Scientist: The target is a lactoylglutathione lyase-like lyase from Pseudomonas: MIGYVMIGSNDIKKSRRFYDPLMKFLGAAPKATASDERVAYVPAGGSPVLALTRPYNGEPASAGNGTMIALPVASRSLVEEAYALVLSLGAVDDGAPGVRSDGVNSFYSCYFRDTVGNKLCICHFG

The starting nanobody, numbered sequentially along its chain, is: DVQLQESGGGLVQAGGSLRLSCAASGSIDSFAIVGWWRQAPGKEREFVARIAANGITNLADSVKGRFTISIDSAENTLALQMNRLKPEDTAVYYCFAIQGRRYWGQGTQVTVSS

Co-folded model of the target and the binder:
């Protein structure tokens, strides 16, 4: 079980312009601290699933090489919609929607990078 | 929960125009994406147009230059202006909205006679 994922940001306002619409698409609303130095995204009736923060150590945020965050959706058409949305929000394209397999499972997914270079995936298992 | 209701469908001659509207039970501005799909007889439902909360629109290639999608926040409606209609535009048009999941309206018939 994963509780939530923390993503480092160098500019919370800029990161929110990307993540607020994407997380709304996924059904989660932002809850920011009074200082706007941290934002959590919370599904209705749920706990935080993803959060943005300035790095605790004060150093610039960077992408973790080999790390990818997969965000599931209920249909292939929602993968297509999410892909169009994130590109419109300034994501760097890293793989158009299509069928993928890891040799055991098959799924429908797209890939992109946020403004800090973090790799994400919108996927549907089916 | 979320209810979407289309209006403005009907019969029109080729070359004519129609304006579809979609009313939502909640605020139309609350959705991440709103838009339109259509389904012709015997075919799969196909994408027509969408507008995202940030105002960015996308239209299917088959309707670019002829259709326009917009939100009227004051009226709390989504609109699809359809100009230079062709017989191949004949379909049931469905409003949709996305927030966590996709919601569909019941559809409105558009018939374009030659």
């Amino acid at each position: 079980m994963i509780g939530y994922v923390m993503i480092g940001s160098n500019d919370i306002k800029k990161s929110r312009r990307f993540y607020d619409p994407l997380m709304k698409f996924l059904g989660a609303a932002p809850k920011a601290t009074a200082s706007d130095e941290r934002v959590a995204y919370v599904p209705a009736g749920g706990s935080p699933v993803l959060a943005l923060t300035r790095p605790y150590n004060g150093e610039p945020a960077s992408a973790g090489n080999g790390t990818m965050i997969a965000l599931p959706v209920a249909s292939r058409s929602l993968v297509e919609e999410a892909y169009a949305l994130v590109l419109s929000l300034g994501a760097v394209d890293d793989g158009a929607p299509g069928v993928r397999s890891d040799g055991v499972n098959s799924f429908y997914s797209c890939y992109f990078r946020d403004t800090v270079g973090n790799k994400l995936c919108i996927c549907h298992f089916g | 929960d979320v209810q979407l209701q289309e209006s403005g469908g009907g019969l029109v001659q080729a070359g004519g125009s129609l304006r579809l509207s979609c009313a939502a039970s909640g605020s139309i501005d609350s959705f991440a994406i709103v838009g339109w799909w259509r389904q012709a007889p015997g075919k799969e439902r196909e994408f027509v147009a969408r507008i995202a909360a940030n105002g960015i629109t996308n239209l299917a290639d088959s309707v670019k230059g002829r259709f326009t999608i917009s939100i009227d926040s004051a009226e709390n409606t989504l609109a699809l202006q359809m100009n230079r209609l062709k017989p191949e535009d004949t379909a049931v048009y469905y409003c949709f909205a996305i927030q966590g999941r996709r919601y569909w309206g019941q559809g409105t018939q558009v018939t374009v006679s030659s």

Colleague: All structures and binding effects here are predicted from computer models, not measured.

Scientist: Does phenylalanine in place of the binder's Ile33 improve predicted binding?

Colleague: No, it makes it far worse. Ile33, in CDR1, rests against the target's Phe25, and the variant has no reliable pose. The ring may be too bulky for that space.

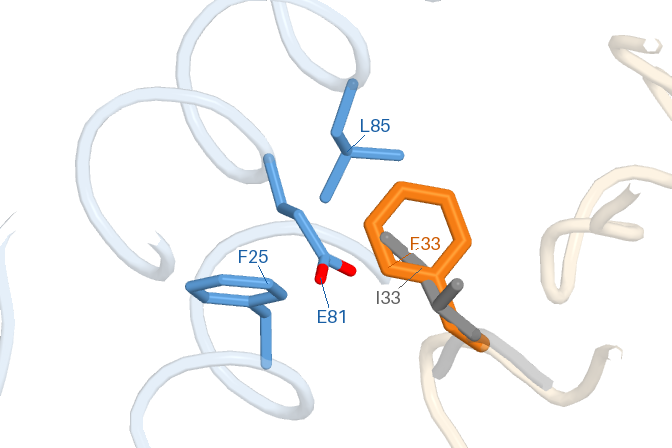
Phenylalanine in place of Ile33 near target Phe25, Glu81 and Leu85, with the old side chain gray, the new orange and target residues blue. Each close-up shows one of several predicted models, with close polar atoms joined by dashes; the discussion ignores those that don't recur across predictions.

Scientist: With tyrosine in place of Phe96, is the variant predicted to bind less or more avidly than the parent sequence?

Colleague: More avidly, so the edit is kept. This CDR3 ring still lies against the target's Glu81, and the added hydroxyl hydrogen-bonds to it, which probably explains the gain. Elsewhere, the binder's Asn54 reaches target Leu89, while its Asp29 loses a hydrogen bond to Lys24 and its Arg102 stops packing against Glu81.

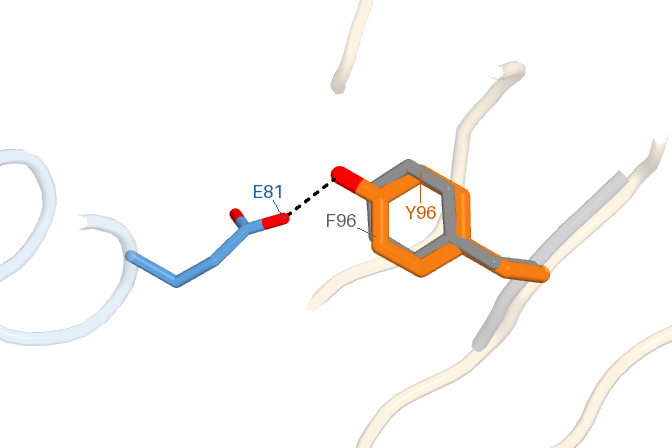
Tyrosine in place of Phe96, beside target Glu81.

Scientist: Weaker or stronger in the models: the binder with asparagine in place of Ser30?

Colleague: Neither, so the parent sequence stands. Ser30 in CDR1 only grazes the target's Lys24. Asparagine makes a backbone hydrogen bond there, but the binder's Gln99 loses contact with that lysine, perhaps cancelling the benefit.

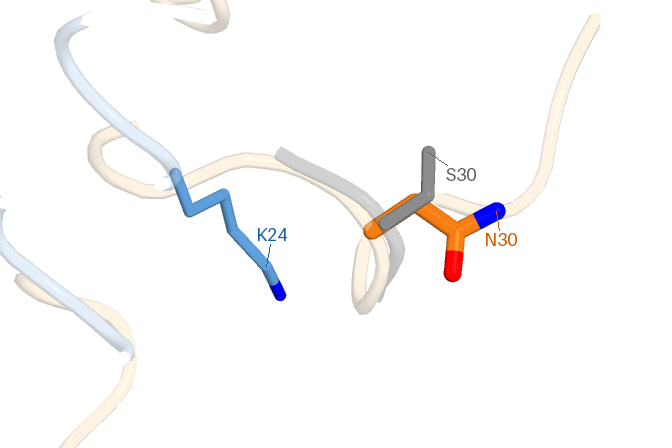
Asparagine in place of Ser30, beside target Lys24.

Scientist: How does predicted affinity compare with tyrosine in place of Asn54 and arginine in place of Gln99?

Colleague: The variant far outperforms the parent sequence, and both edits carry forward. In CDR2, Asn54 touches only target Leu89, whereas tyrosine also covers Arg17 and Pro21 and hydrogen-bonds to Arg17's backbone. In CDR3, Gln99 lies against target Lys24, which arginine merely brushes. The binder's Ala53 also meets Pro21, and Asp29 regains its bond. The ring's reach looks useful, but the edits' contributions cannot be separated.

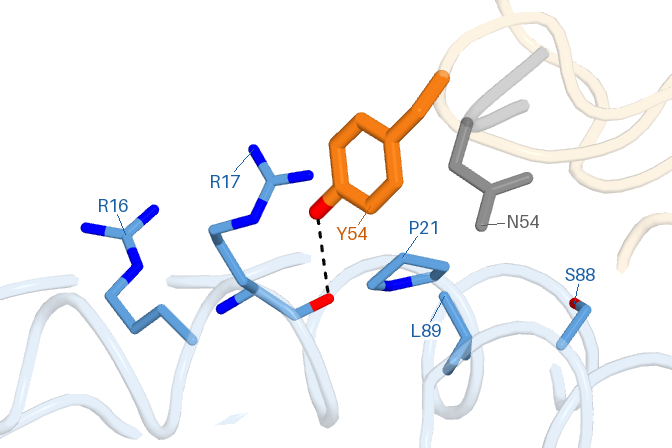
Tyrosine in place of Asn54, with target Arg16, Arg17, Pro21, Ser88 and Leu89.

Scientist: Is predicted binding diminished with proline in place of Gly100?

Colleague: Yes, diminished. Gly100 in CDR3 forms a backbone-to-backbone hydrogen bond with the target's Phe25. Proline touches target Leu26 and Gly27 but loses that bond, plausibly because it has no amide hydrogen to donate.

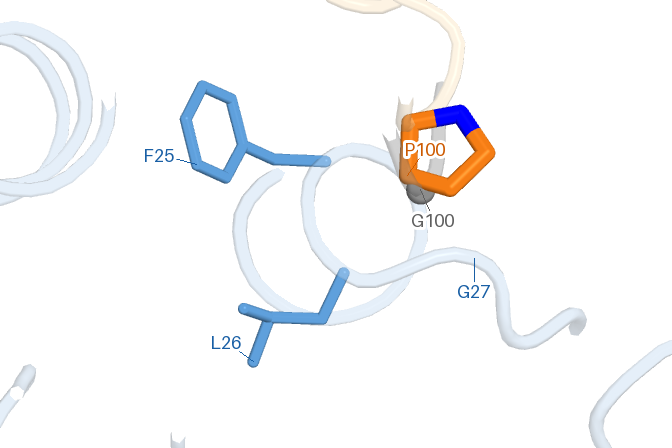
Proline in place of Gly100, near target Phe25, Leu26 and Gly27.

Scientist: Does tyrosine in place of Gly100 improve predicted binding?

Colleague: No, it makes it worse. The backbone bond survives and the ring meets target Leu26, but the binder's Arg102 loses its hydrogen bond to target Ser77. The ring may nudge the loop out of position.

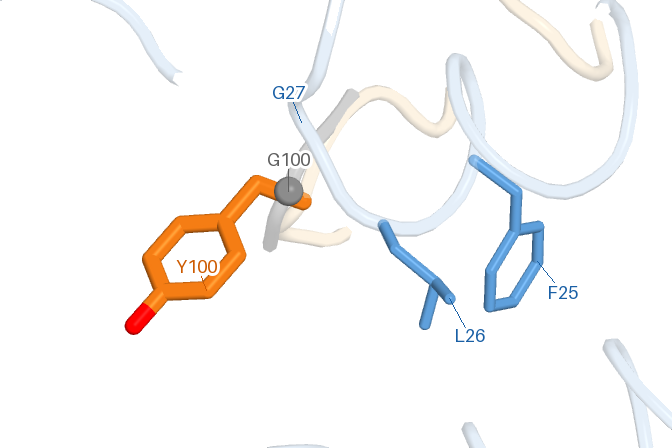
Tyrosine in place of Gly100, near target Phe25, Leu26 and Gly27.

Scientist: With lysine in place of Asp29 and glutamate in place of Gly100, is the variant expected to bind less or more avidly?

Colleague: Far less avidly. In CDR1, lysine keeps Asp29's backbone bond to target Lys24, though it brings like charges together. Glutamate loses the bond to Phe25 and only skims that stretch of the target. Either edit could contribute.

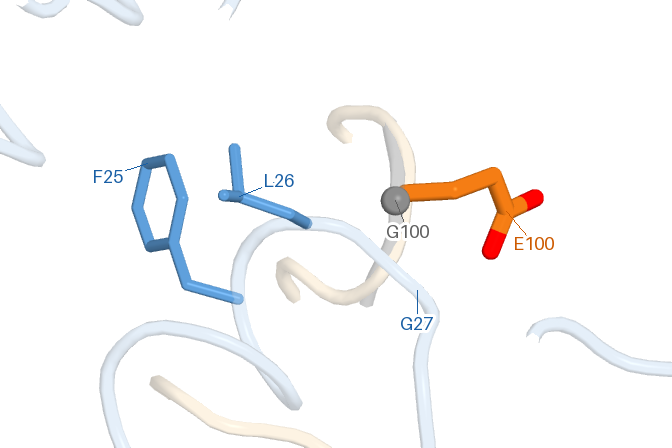
Glutamate in place of Gly100, one of the paired edits, near target Phe25, Leu26 and Gly27.

Scientist: Weaker or stronger by prediction: the binder with tryptophan in place of Arg50?

Colleague: Neither, so arginine stays. This CDR2 position trades a salt bridge with the target's Glu81 for nonpolar contact with Ala84 and Leu85, apparently an even exchange.

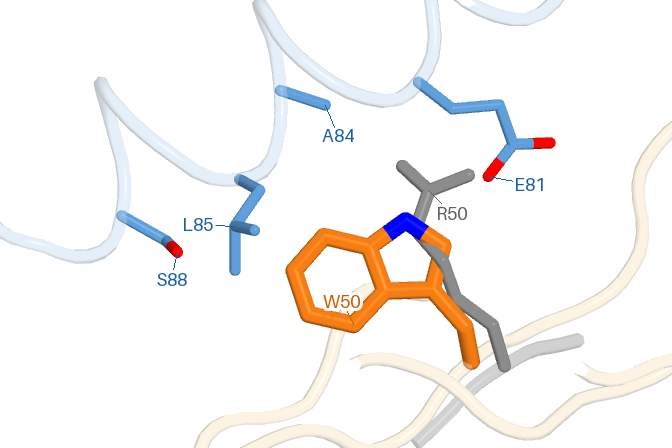
Tryptophan in place of Arg50, with target Glu81, Ala84, Leu85 and Ser88.

Scientist: How does lysine in place of Ile33 compare with the parent sequence in predicted affinity?

Colleague: It falls far short. Isoleucine's fit against target Phe25 gives way to an uncertain pose. Since phenylalanine also fares badly, the site seems to need a compact, nonpolar side chain.

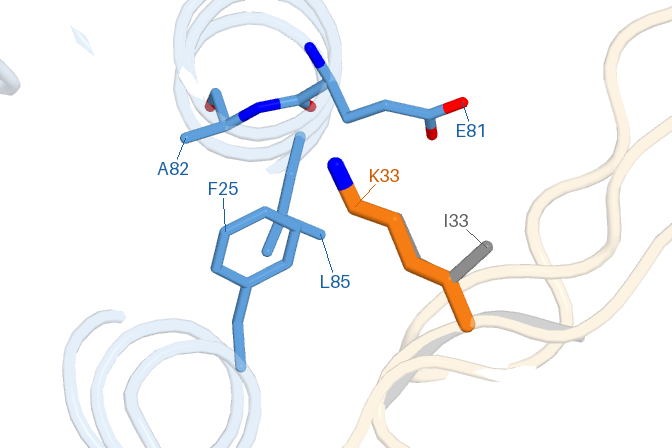
Lysine in place of Ile33, laid onto the parent sequence's pose, with target Phe25, Glu81, Ala82 and Leu85.

Scientist: Is computed binding diminished with glutamate in place of Arg102?

Colleague: Yes, diminished. This CDR3 position keeps its hydrogen bond to target Ser77 and its contact with Leu78, but loses the salt bridge to Glu81. Placing one carboxylate near another probably adds repulsion.

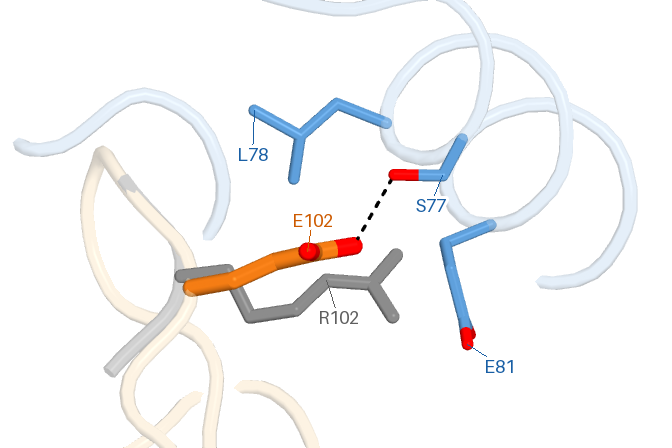
Glutamate in place of Arg102, with target Ser77, Leu78 and Glu81.

Scientist: Does glutamate in place of Asp29 improve predicted binding?

Colleague: No, it's roughly neutral, and aspartate stays. Both bond to the target's Lys24 through the backbone, so a longer side chain of the same charge seems to matter little.

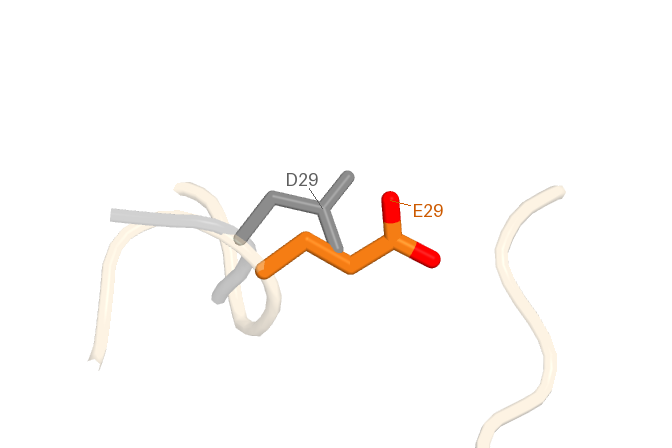
Glutamate in place of Asp29, with no target residue close enough to be drawn.

Scientist: With glutamine in place of Tyr54 and proline in place of Ile98, is the variant predicted to bind less or more avidly?

Colleague: Far less avidly, with no trustworthy pose. The edits remove both the ring spanning target Arg17, Pro21 and Leu89 and the CDR3 isoleucine nestled against Phe25, Leu78 and Glu81. Proline may also distort the loop, but the blame cannot be divided.

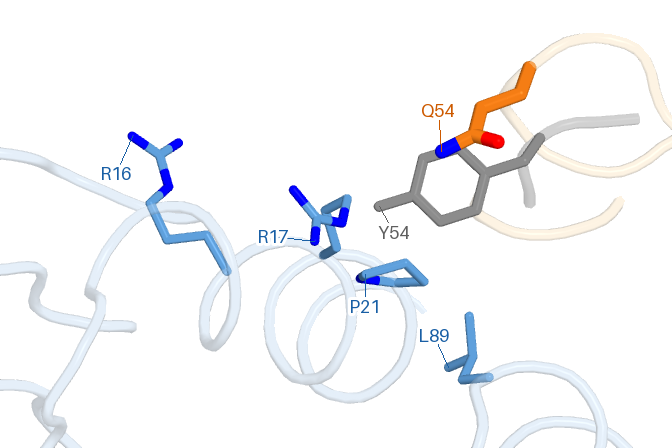
Glutamine in place of Tyr54, one of the paired edits, with target Arg16, Arg17, Pro21 and Leu89.

Scientist: Weaker or stronger in the models: the binder with glutamate in place of Tyr54?

Colleague: Much weaker. Glutamate retains only the contact with target Pro21, losing Leu89 and Arg17, hydrogen bond included. Despite the arginine nearby, this patch appears to prefer a broad ring to a negative charge.

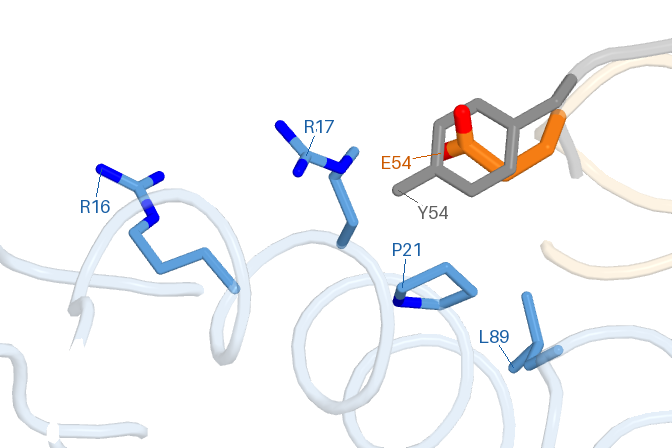
Glutamate in place of Tyr54, with target Arg16, Arg17, Pro21 and Leu89.

Scientist: How does predicted affinity compare with leucine in place of Gly100 and methionine in place of Arg102?

Colleague: The variant closely matches the parent sequence and is not adopted. Leucine preserves the backbone bond to target Phe25 and adds contact with Leu26. Methionine gives up arginine's hydrogen bond and salt bridge but lies against target Ser77 and Leu78. Nonpolar contact may make up the difference, though neither edit is seen alone.

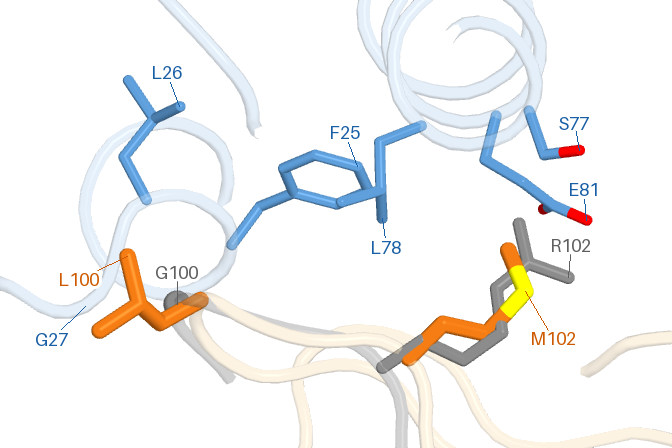
Leucine in place of Gly100 and methionine in place of Arg102, with target Phe25, Leu26, Gly27, Ser77, Leu78 and Glu81.

Scientist: Is predicted binding diminished with glutamate in place of Ala32?

Colleague: Yes, greatly. Ala32 in CDR1 sits against target Lys24 and Phe25. Glutamate keeps both and adds Pro21, so lost contacts do not explain it. Burying a larger, charged group there may be costly.

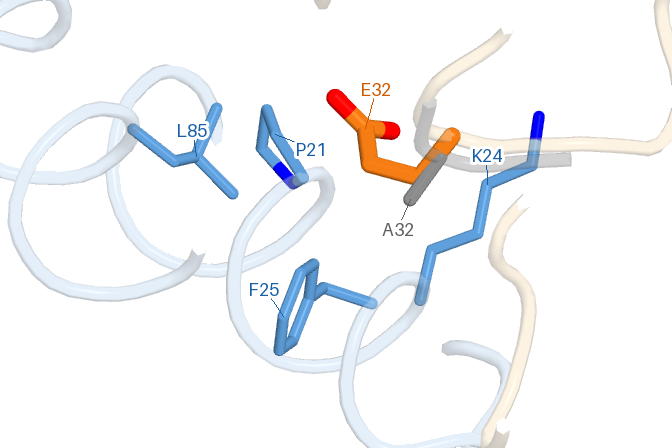
Glutamate in place of Ala32, with target Pro21, Lys24, Phe25 and Leu85.

Scientist: Do asparagine in place of Tyr54 and lysine in place of Arg102 improve predicted binding?

Colleague: No, they make it worse. Lysine reproduces arginine's contacts, including the salt bridge to target Glu81. Asparagine reaches only Leu89, and the binder's Ala53 leaves Pro21. That points toward the missing ring, without clearing lysine.

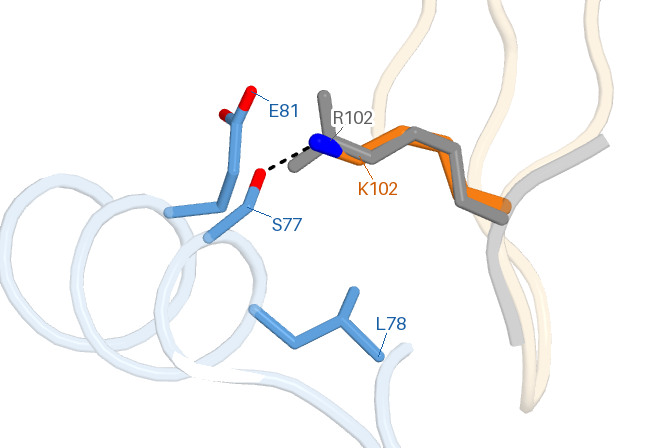
Lysine in place of Arg102, one of the paired edits, with target Ser77, Leu78 and Glu81.

Scientist: With glutamate in place of Gly100 on its own, is the variant expected to bind less or more avidly?

Colleague: Less avidly. The backbone bond to target Phe25 persists, so the contacts offer no clear explanation. The drop is smaller than when lysine also replaces Asp29, suggesting that edit adds harm in the pair.

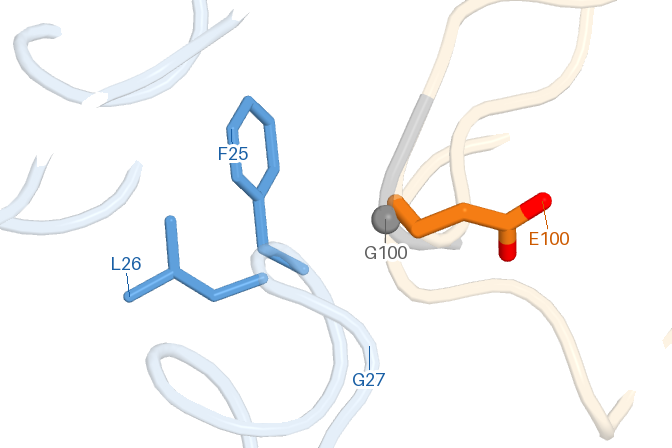
Glutamate in place of Gly100, near target Phe25, Leu26 and Gly27.

Scientist: Weaker or stronger by prediction: the binder with phenylalanine in place of Ala52?

Colleague: Stronger, and the edit is kept. Ala52 in CDR2 hardly reaches the target's Leu85, while phenylalanine settles against Ala84, Leu85 and Ser88. The ring probably fills spare room along this largely nonpolar helix surface.

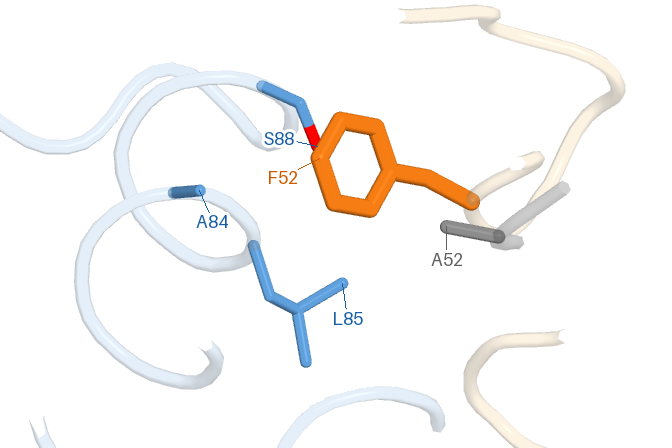
Phenylalanine in place of Ala52, with target Ala84, Leu85 and Ser88.

Scientist: Which design is best overall?

Colleague: That variant, which carries Phe52, Tyr54, Tyr96 and Arg99. It has a confidently modelled interface and is predicted to bind far better than the starting nanobody.

Its sequence is: DVQLQESGGGLVQAGGSLRLSCAASGSIDSFAIVGWWRQAPGKEREFVARIFAYGITNLADSVKGRFTISIDSAENTLALQMNRLKPEDTAVYYCYAIRGRRYWGQGTQVTVSS

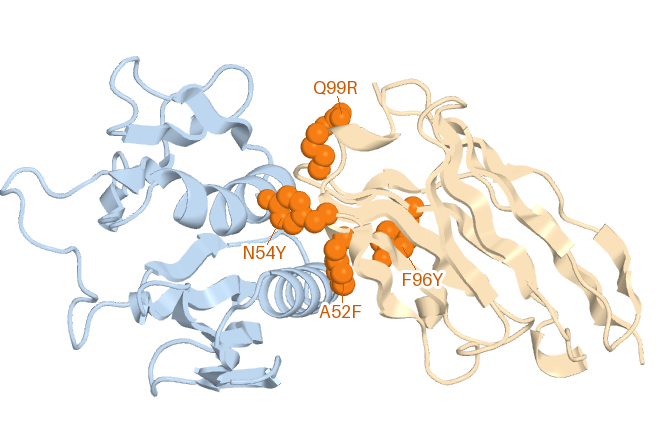
The final complex, with the target pale blue, the binder pale orange and side chains that differ from the start as orange spheres.

Scientist: What does this target want from a binder?

Colleague: The predictions favor aromatic rings where its helices leave room: binder Phe52 against Ala84, Leu85 and Ser88, and Tyr54 across Arg17, Pro21 and Leu89. Around target Phe25 they favor compact, nonpolar residues, namely Ala32 and Ile33. Ile98 sits there too, though it is never changed alone, and Gly100 supplies a backbone hydrogen bond.

Target Glu81 favors a hydrogen-bonding ring at binder position 96. It also forms salt bridges with Arg50 and Arg102, though each can give way to nonpolar contact, the latter shown only alongside Leu100. Conservative edits at binder positions 29 and 30 change little.

The predictions argue against a ring or a charge at binder position 33, glutamate at 32, 54, 100 or 102, and proline or tyrosine at 100.